The binder covers a patch of an archaeal DUF6884 domain-containing protein where strands and loops meet an acidic helix, mixing charged side chains with nonpolar ones. The binder is a 67-residue miniprotein that lays two helices across this surface.

Target sequence: MYLLIVSCSQRKNDAPGMLPAIDRYDGPTFRTLRLLDRNKSIPSSLDIYIVSGKYGVIRWDEPLPFYDQRMDPSSQAASDAREELAELVKRPYEDIFVNMGRDYLSIFGDMLEGAKKAEGRVGEKTSHMKRWILSLW

Starting binder sequence: QPLLSDEEVYPEYRETSRVLLKGGRAVDDALLELYRRYLESGDKEKALREFRAFYEREKAKLEREQQ

Predicted starting complex, target first:
């Protein structure tokens, strides 16, 4: 089993009701993941989790309501998410890849020191993540 | 009619998911299935009862494993 952890996006689909988390968020990371999923290019051996500023650590396929709340590093939600990430990475994964920006890494990076991290600017991080996912076949 | 936002059941699902992370991937899968069945039925009281029962069973398993 392999683990991908990504940070949520500020930009969200504001459709009412519940959407899978992967469809609720928008941006290069999520557009790439949706394309890979549609093309059946995500192996069943990969677990994908999203770190939310409001809901903590959520699975990519989990039904999620619309929300408009930024990550607050000092909040109980951020503290809870740190504990959730620490527990998640203890699971028996063969490899763990993290795609987060600077702000999320400043909050969560010490929980993720054993993981590979996406490198470069946003587009380069997205490409790095995509190459890693495709290598898992 | 679709539920636009569930201020009662979704928070309970999230809290249950958080506190049971030590249960592993299989517990995550089972809990998500319960939540998906709630979304199909719309029965809030049944869903909250099922989440509470699920929590108590899985919490007891985790406590036995720590002994």
């Amino acid at each position: 089993m392999y683990l991908l952890i990504v940070s949520c996006s500020q930009r969200k689909n504001d459709a009412p009701g519940m959407l899978p988390a992967i469809d609720r968020y928008d941006g290069p990371t999520f557009r790439t993941l949706r394309l890979l999923d549609r093309n059946k290019s995500i192996p069943s051996s990969l677990d994908i989790y999203i770190v939310s500023g409001k809901y903590g650590v959520i699975r990519w396929d989990e039904p999620l309501p619309f929300y408009d709340q930024r990550m607050d590093p000092s909040s109980q939600a951020a503290s809870d998410a740190r504990e959730e990430l620490a527990e998640l990475v203890k699971r028996p994964y063969e490899d763990i890849f993290v795609n987060m920006g600077r702000d999320y890494l400043s909050i969560f990076g010490d929980m993720l020191e054993g993981a590979k991290k996406a490198e470069g600017r946003v587009g380069e991080k997205t490409s790095h993540m995509k190459r890693w996912i495709l290598s898992l076949w | 009619q679709p539920l636009l936002s569930d201020e009662e059941v979704y928070p309970e699902y999230r809290e249950t998911s958080r506190v049971l992370l030590k249960g592993g991937r299989a517990v995550d899968d089972a809990l998500l299935e319960l939540y998906r069945r709630y979304l199909e039925s719309g029965d809030k009281e049944k869903a909250l009862r099922e989440f509470r029962a699920f929590y108590e069973r899985e919490k007891a398993k985790l406590e036995r494993e720590q002994q």

Every structure and outcome here comes from a computer prediction of the interface, not from an experiment. Each mutant makes one substitution in the working design, the best binder so far, and is compared with it.

Q: Binder Leu32, in the second helix, rests against target Glu62. Is Leu32 to Phe a predicted gain, loss or wash?

A: A large gain, and Phe32 is carried forward. The ring lies against target Arg59, Asp61, Glu62 and Pro63, while binder Tyr10 picks up contacts with target Glu62 and Leu64. A broad, flat side chain probably covers this stretch better than leucine does.

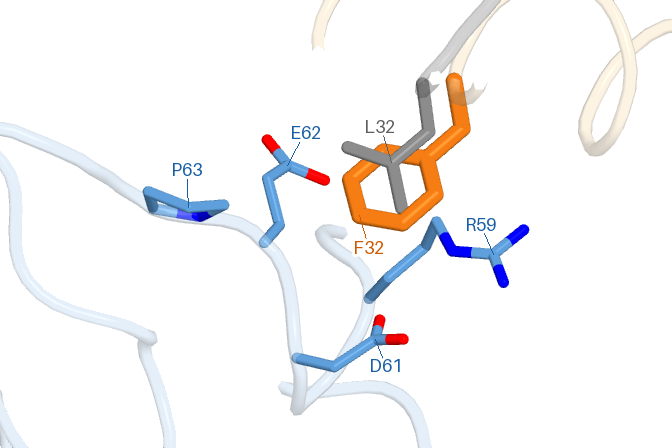
Leu32 to Phe, with the old side chain in gray, the new one in orange, and target Arg59, Asp61, Glu62 and Pro63 in blue. Here and below, any dashes link polar atoms that lie close in one sampled model; the text goes by what most predictions agree on, which may be fewer bonds.

Q: Binder Arg18, in the first helix, touches target Glu84 and forms salt bridges with Asp80 and Glu83. Does Arg18 to Tyr hurt or help predicted binding?

A: It hurts badly, and the mutant cannot be placed reliably on the target. A neutral ring is likely a poor substitute for a flexible positive side chain among these acids.

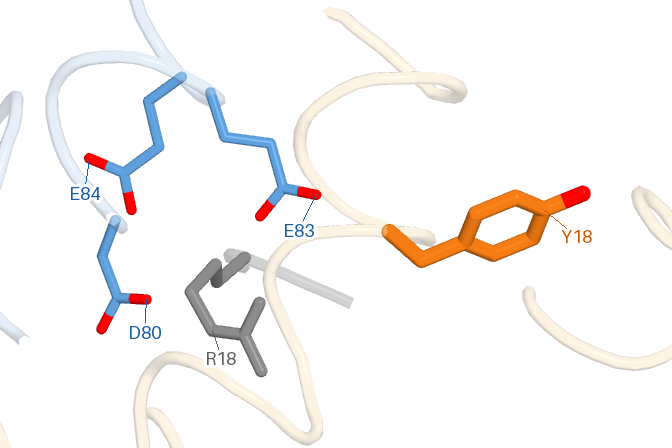
Arg18 to Tyr, overlaid on the working design's pose, with target Asp80, Glu83 and Glu84.

Q: Binder Tyr10, in the first helix, nestles among target Met18, Tyr55, Leu64 and Pro65 and hydrogen-bonds to Glu62. Would predictions prefer Tyr10 to Trp over the working design?

A: No, the working design is predicted to bind far better. Trp10 keeps most contacts and adds a hydrogen bond to the backbone of target Pro63, but binder Arg14 loses contacts with target Tyr55, Ile58 and Glu84. The larger ring may crowd its neighbor.

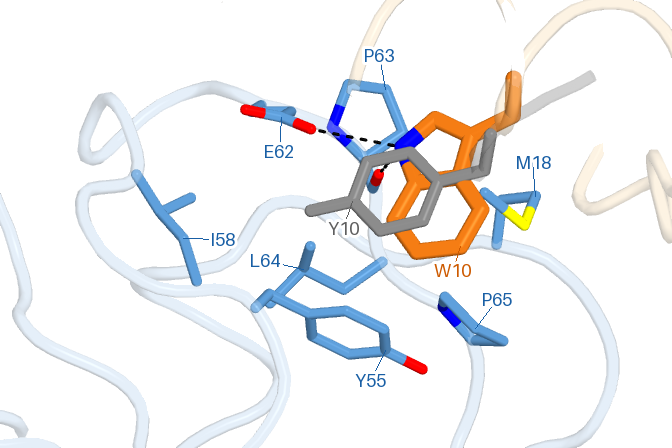
Tyr10 to Trp, with target residues including Met18, Tyr55, Glu62, Leu64 and Pro65.

Q: Binder Glu7, early in the first helix, only grazes target Pro65. What happens to modelled binding with Glu7 to Pro?

A: It gets much weaker. Pro7 makes no lasting contact, and binder Arg18 loses its salt bridge to target Glu83. These small changes hardly explain the drop; proline may disturb the start of the helix.

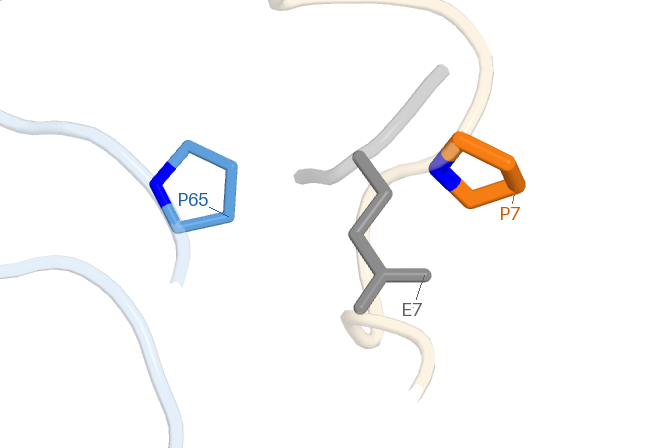
Glu7 to Pro, beside target Pro65.

Q: Binder Tyr10 fills the space among target Met18, Tyr55, Glu62, Leu64 and Pro65. Is Tyr10 to Glu a computed gain, loss or wash?

A: A large loss. Glu10 packs only against target Tyr55 and brings negative charge close to Glu62, while binder Tyr35 lets go of target Pro63. With tryptophan also faring poorly, the site seems to suit tyrosine's particular size and hydroxyl group.

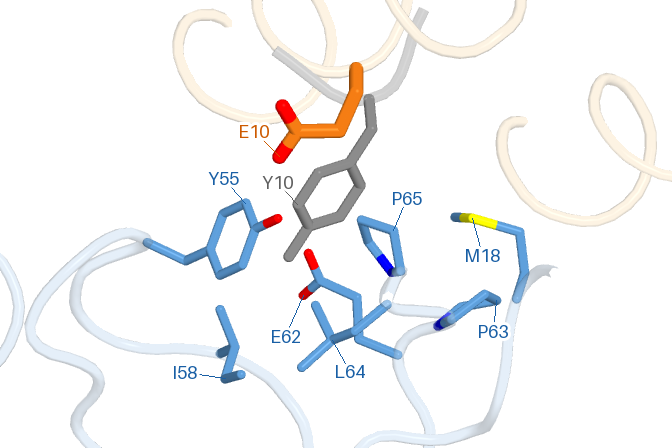
Tyr10 to Glu, with target residues including Met18, Tyr55, Glu62, Leu64 and Pro65.

Q: Binder Leu39, in the second helix, leans on target Met18 and Pro63. Is Leu39 to Ala expected to hurt or help binding?

A: It hurts. Ala39 just brushes target Pro63 and no longer reaches Met18. A methyl group is probably too short to cover this nonpolar spot.

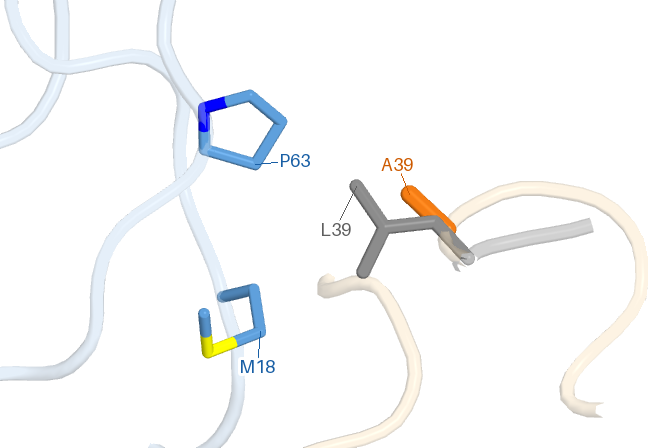
Leu39 to Ala, with target Met18 and Pro63.

Q: Binder Asp28, in the second helix, hydrogen-bonds to target Tyr49 and forms a salt bridge with Arg91. Would Asp28 to Pro be favored for engaging the target?

A: No, the working design is predicted to bind much better, and the mutant has no trustworthy binding position. Proline lacks the backbone NH that a helix uses for hydrogen bonding, so distortion is a plausible cause.

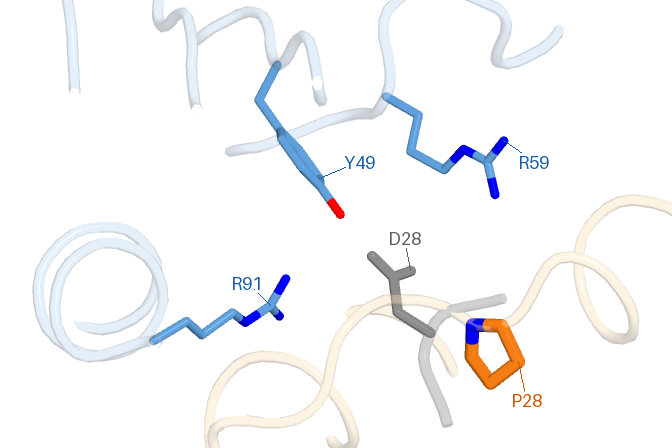
Asp28 to Pro, with target Tyr49, Arg59 and Arg91.

Q: Binder Asp28 bonds with target Tyr49 and Arg91. What becomes of predicted binding with Asp28 to Glu?

A: It improves, and Glu28 joins Phe32 in the working design. It keeps both bonds, packs against target Tyr49 and adds a salt bridge to Arg59. The longer side chain may fit here better, and glutamate generally suits a helix better than aspartate.

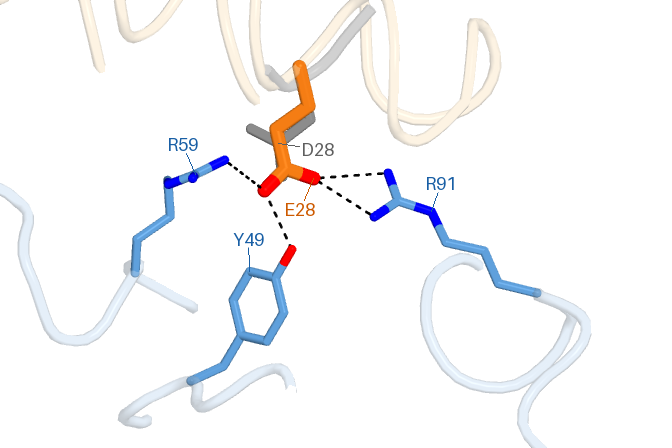
Asp28 to Glu, with target Tyr49, Arg59 and Arg91.

Q: Binder Arg14, in the first helix, hydrogen-bonds to the backbone of target Tyr55 and Val57, touches Ile58, and forms salt bridges with Glu62 and Glu84. Is Arg14 to Phe a modelled gain, loss or wash?

A: A large loss, with no dependable placement on the target. Phenylalanine offers neither charge nor side-chain hydrogen bonds, which likely leaves these polar groups without a partner.

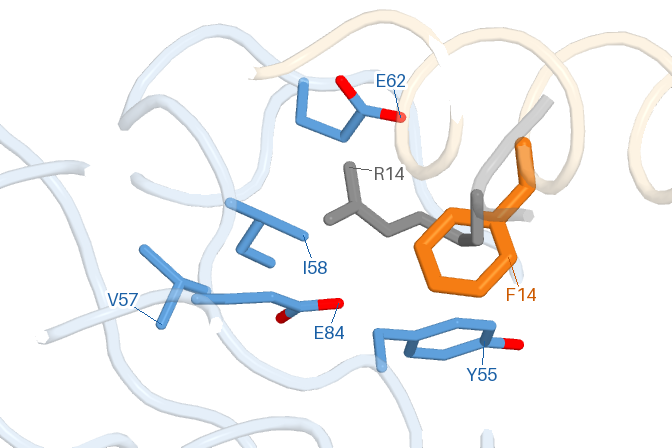
Arg14 to Phe, with target Tyr55, Val57, Ile58, Glu62 and Glu84.

Q: Binder Lys22, late in the first helix, lies against target Glu87. Does Lys22 to Glu hurt or help computed binding?

A: It hurts greatly, and how the mutant would sit is uncertain. Placing an acid beside the target's acidic helix probably causes repulsion.

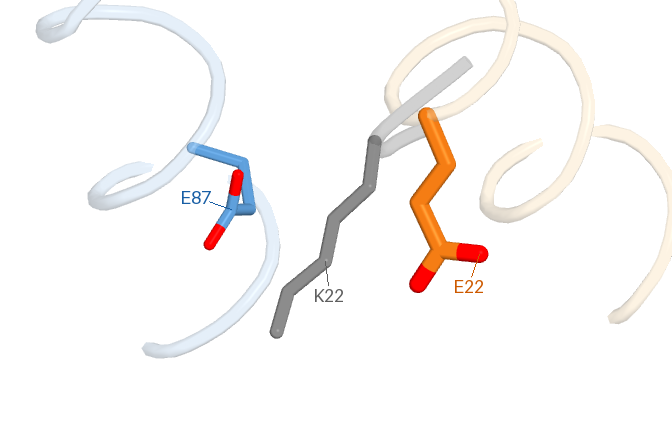
Lys22 to Glu, beside target Glu87.

Q: Binder Glu28 bonds with target Tyr49, Arg59 and Arg91. Would predictions prefer Glu28 to Lys over the working design?

A: No, they come out about level, so Glu28 stays. Lys28 holds no consistent contact, though elsewhere binder Tyr13 gains a hydrogen bond to target Glu62 and binder Lys22 a salt bridge to target Glu87. The bonds of Glu28 thus appear dispensable, and its advantage over aspartate may owe more to helix preference, which lysine shares.

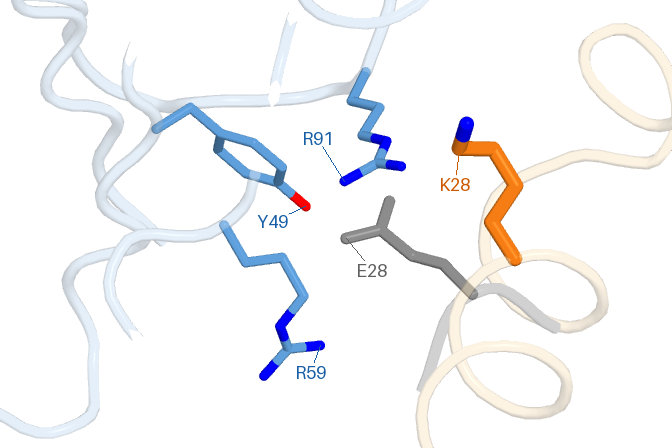
Glu28 to Lys, with target Tyr49, Arg59 and Arg91.

Q: Binder Phe32 covers target Arg59, Asp61, Glu62 and Pro63. What happens to expected binding with Phe32 to Asp?

A: It falls sharply. Asp32 forms a salt bridge with target Arg59 but gives up the ring's packing. Surface coverage seems to matter more here than a charge pair, and the nearby target acids may also repel aspartate.

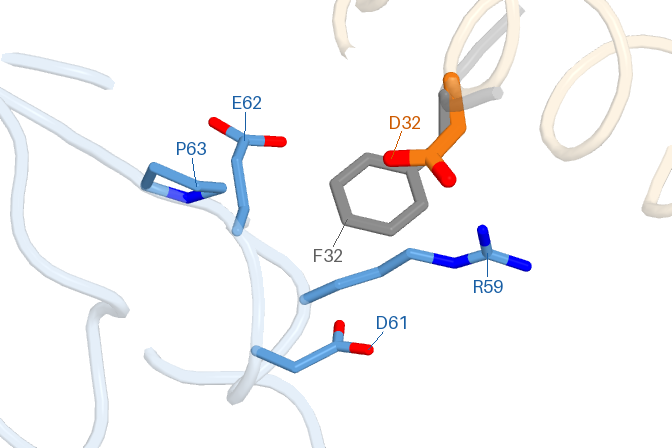
Phe32 to Asp, with target Arg59, Asp61, Glu62 and Pro63.

Q: Binder Lys22 rests on target Glu87. Is Lys22 to Met a predicted gain, loss or wash?

A: A wash, so Lys22 stays. Met22 only skims target Glu87, and binder Leu21 gains a backbone hydrogen bond to target Arg91. Positive charge looks optional here, which supports repulsion as the trouble with glutamate.

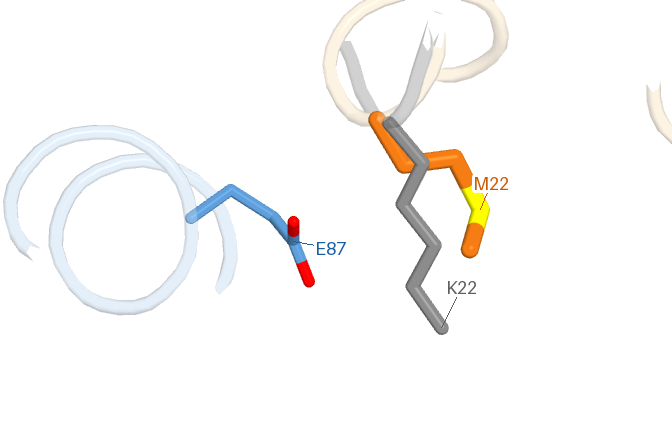
Lys22 to Met, beside target Glu87.

Q: Binder Arg25, early in the second helix, forms a salt bridge with target Asp47. Does Arg25 to Glu hurt or help modelled binding?

A: Neither, and Arg25 is retained. Glu25 sits near the like-charged target Asp47 but also lies against Arg91. The original salt bridge may contribute little, as is common for pairs exposed to water.

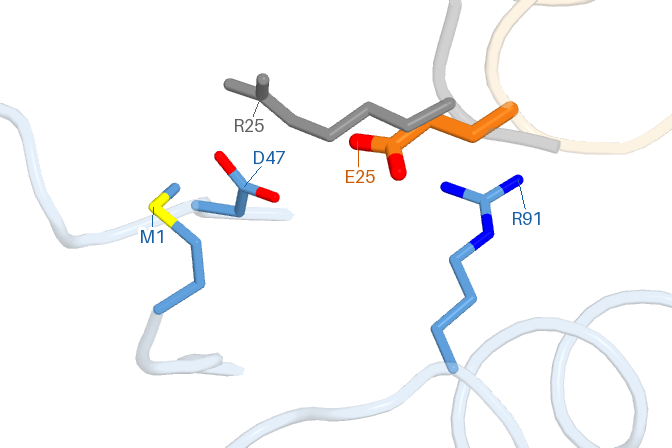
Arg25 to Glu, with target Met1, Asp47 and Arg91.

Q: Binder Arg25 pairs with target Asp47. Would Arg25 to Ser be favored for engaging the target?

A: No, neither is predicted to bind better, so the working design stands. Ser25 makes only glancing contact with target Arg91. Positive, negative and small neutral side chains all fare alike, suggesting that little depends on this position.

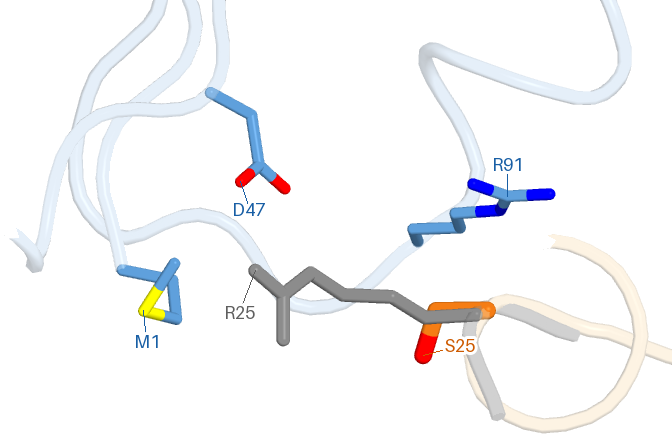
Arg25 to Ser, with target Met1, Asp47 and Arg91.

Q: Binder Arg14 engages target Tyr55, Val57, Ile58, Glu62 and Glu84. What happens to computed binding with Arg14 to Lys?

A: It is roughly unchanged, and Arg14 stays. Lys14 still touches target Tyr55, hydrogen-bonds to the Val57 backbone and forms a salt bridge with Glu62. Given the phenylalanine result, a long, positive hydrogen-bond donor seems to be what counts.

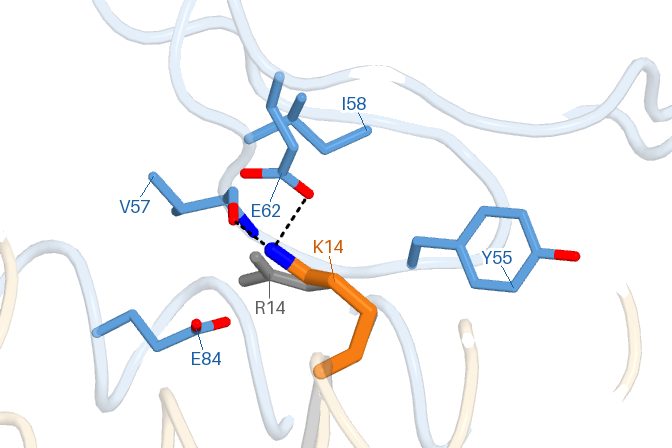
Arg14 to Lys, with target Tyr55, Val57, Ile58, Glu62 and Glu84.

Q: Binder Arg18 lies against target Glu84 and forms a salt bridge with Asp80. Is Arg18 to Val a predicted gain, loss or wash?

A: A large loss. Val18 scarcely reaches target Glu84, and the binder shifts: its Arg14 loses packing with target Ile58 and Glu62, and its Leu21 leaves target Glu87. As with tyrosine, removing the positive charge probably loosens the hold on the acidic helix.

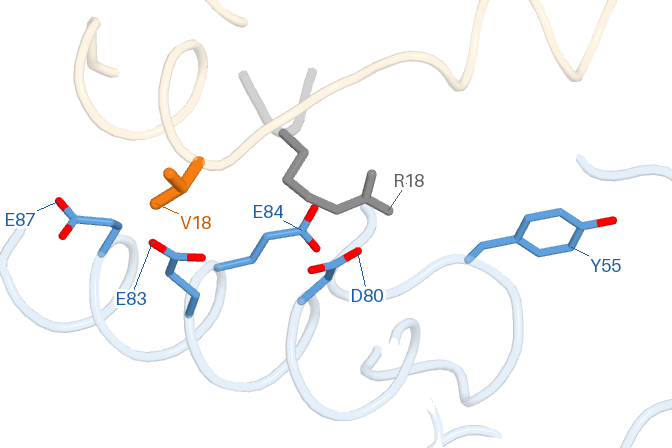
Arg18 to Val, with target Tyr55, Asp80, Glu83, Glu84 and Glu87.

The best design overall combines Leu32 to Phe with Asp28 to Glu. It is predicted to bind far better than the starting binder, and its interface is modelled with confidence.

Final binder sequence: QPLLSDEEVYPEYRETSRVLLKGGRAVEDALFELYRRYLESGDKEKALREFRAFYEREKAKLEREQQ

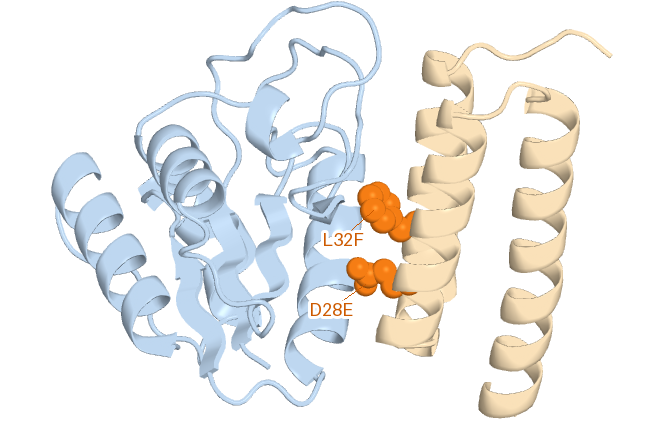
The whole final complex, with the target in pale blue, the binder in pale orange, and the changed side chains, Glu28 and Phe32, as orange spheres.

The predictions favor a binder that covers the target's loop surface with well-sized side chains: tyrosine at position 10 among target Met18, Tyr55 and Pro65, phenylalanine at 32 over target Arg59 and Asp61 through Pro63, and leucine rather than alanine at 39. They also favor positive charge facing the target's acids, with arginine or lysine at binder position 14 and arginine at 18. Glutamate is preferred to aspartate at 28, though lysine does about as well, and position 25 accepts varied side chains.

The predictions disfavor acids at binder positions 10, 22 and 32, tryptophan at 10, uncharged rings at 14 or 18, valine at 18, and proline at the helical positions 7 and 28.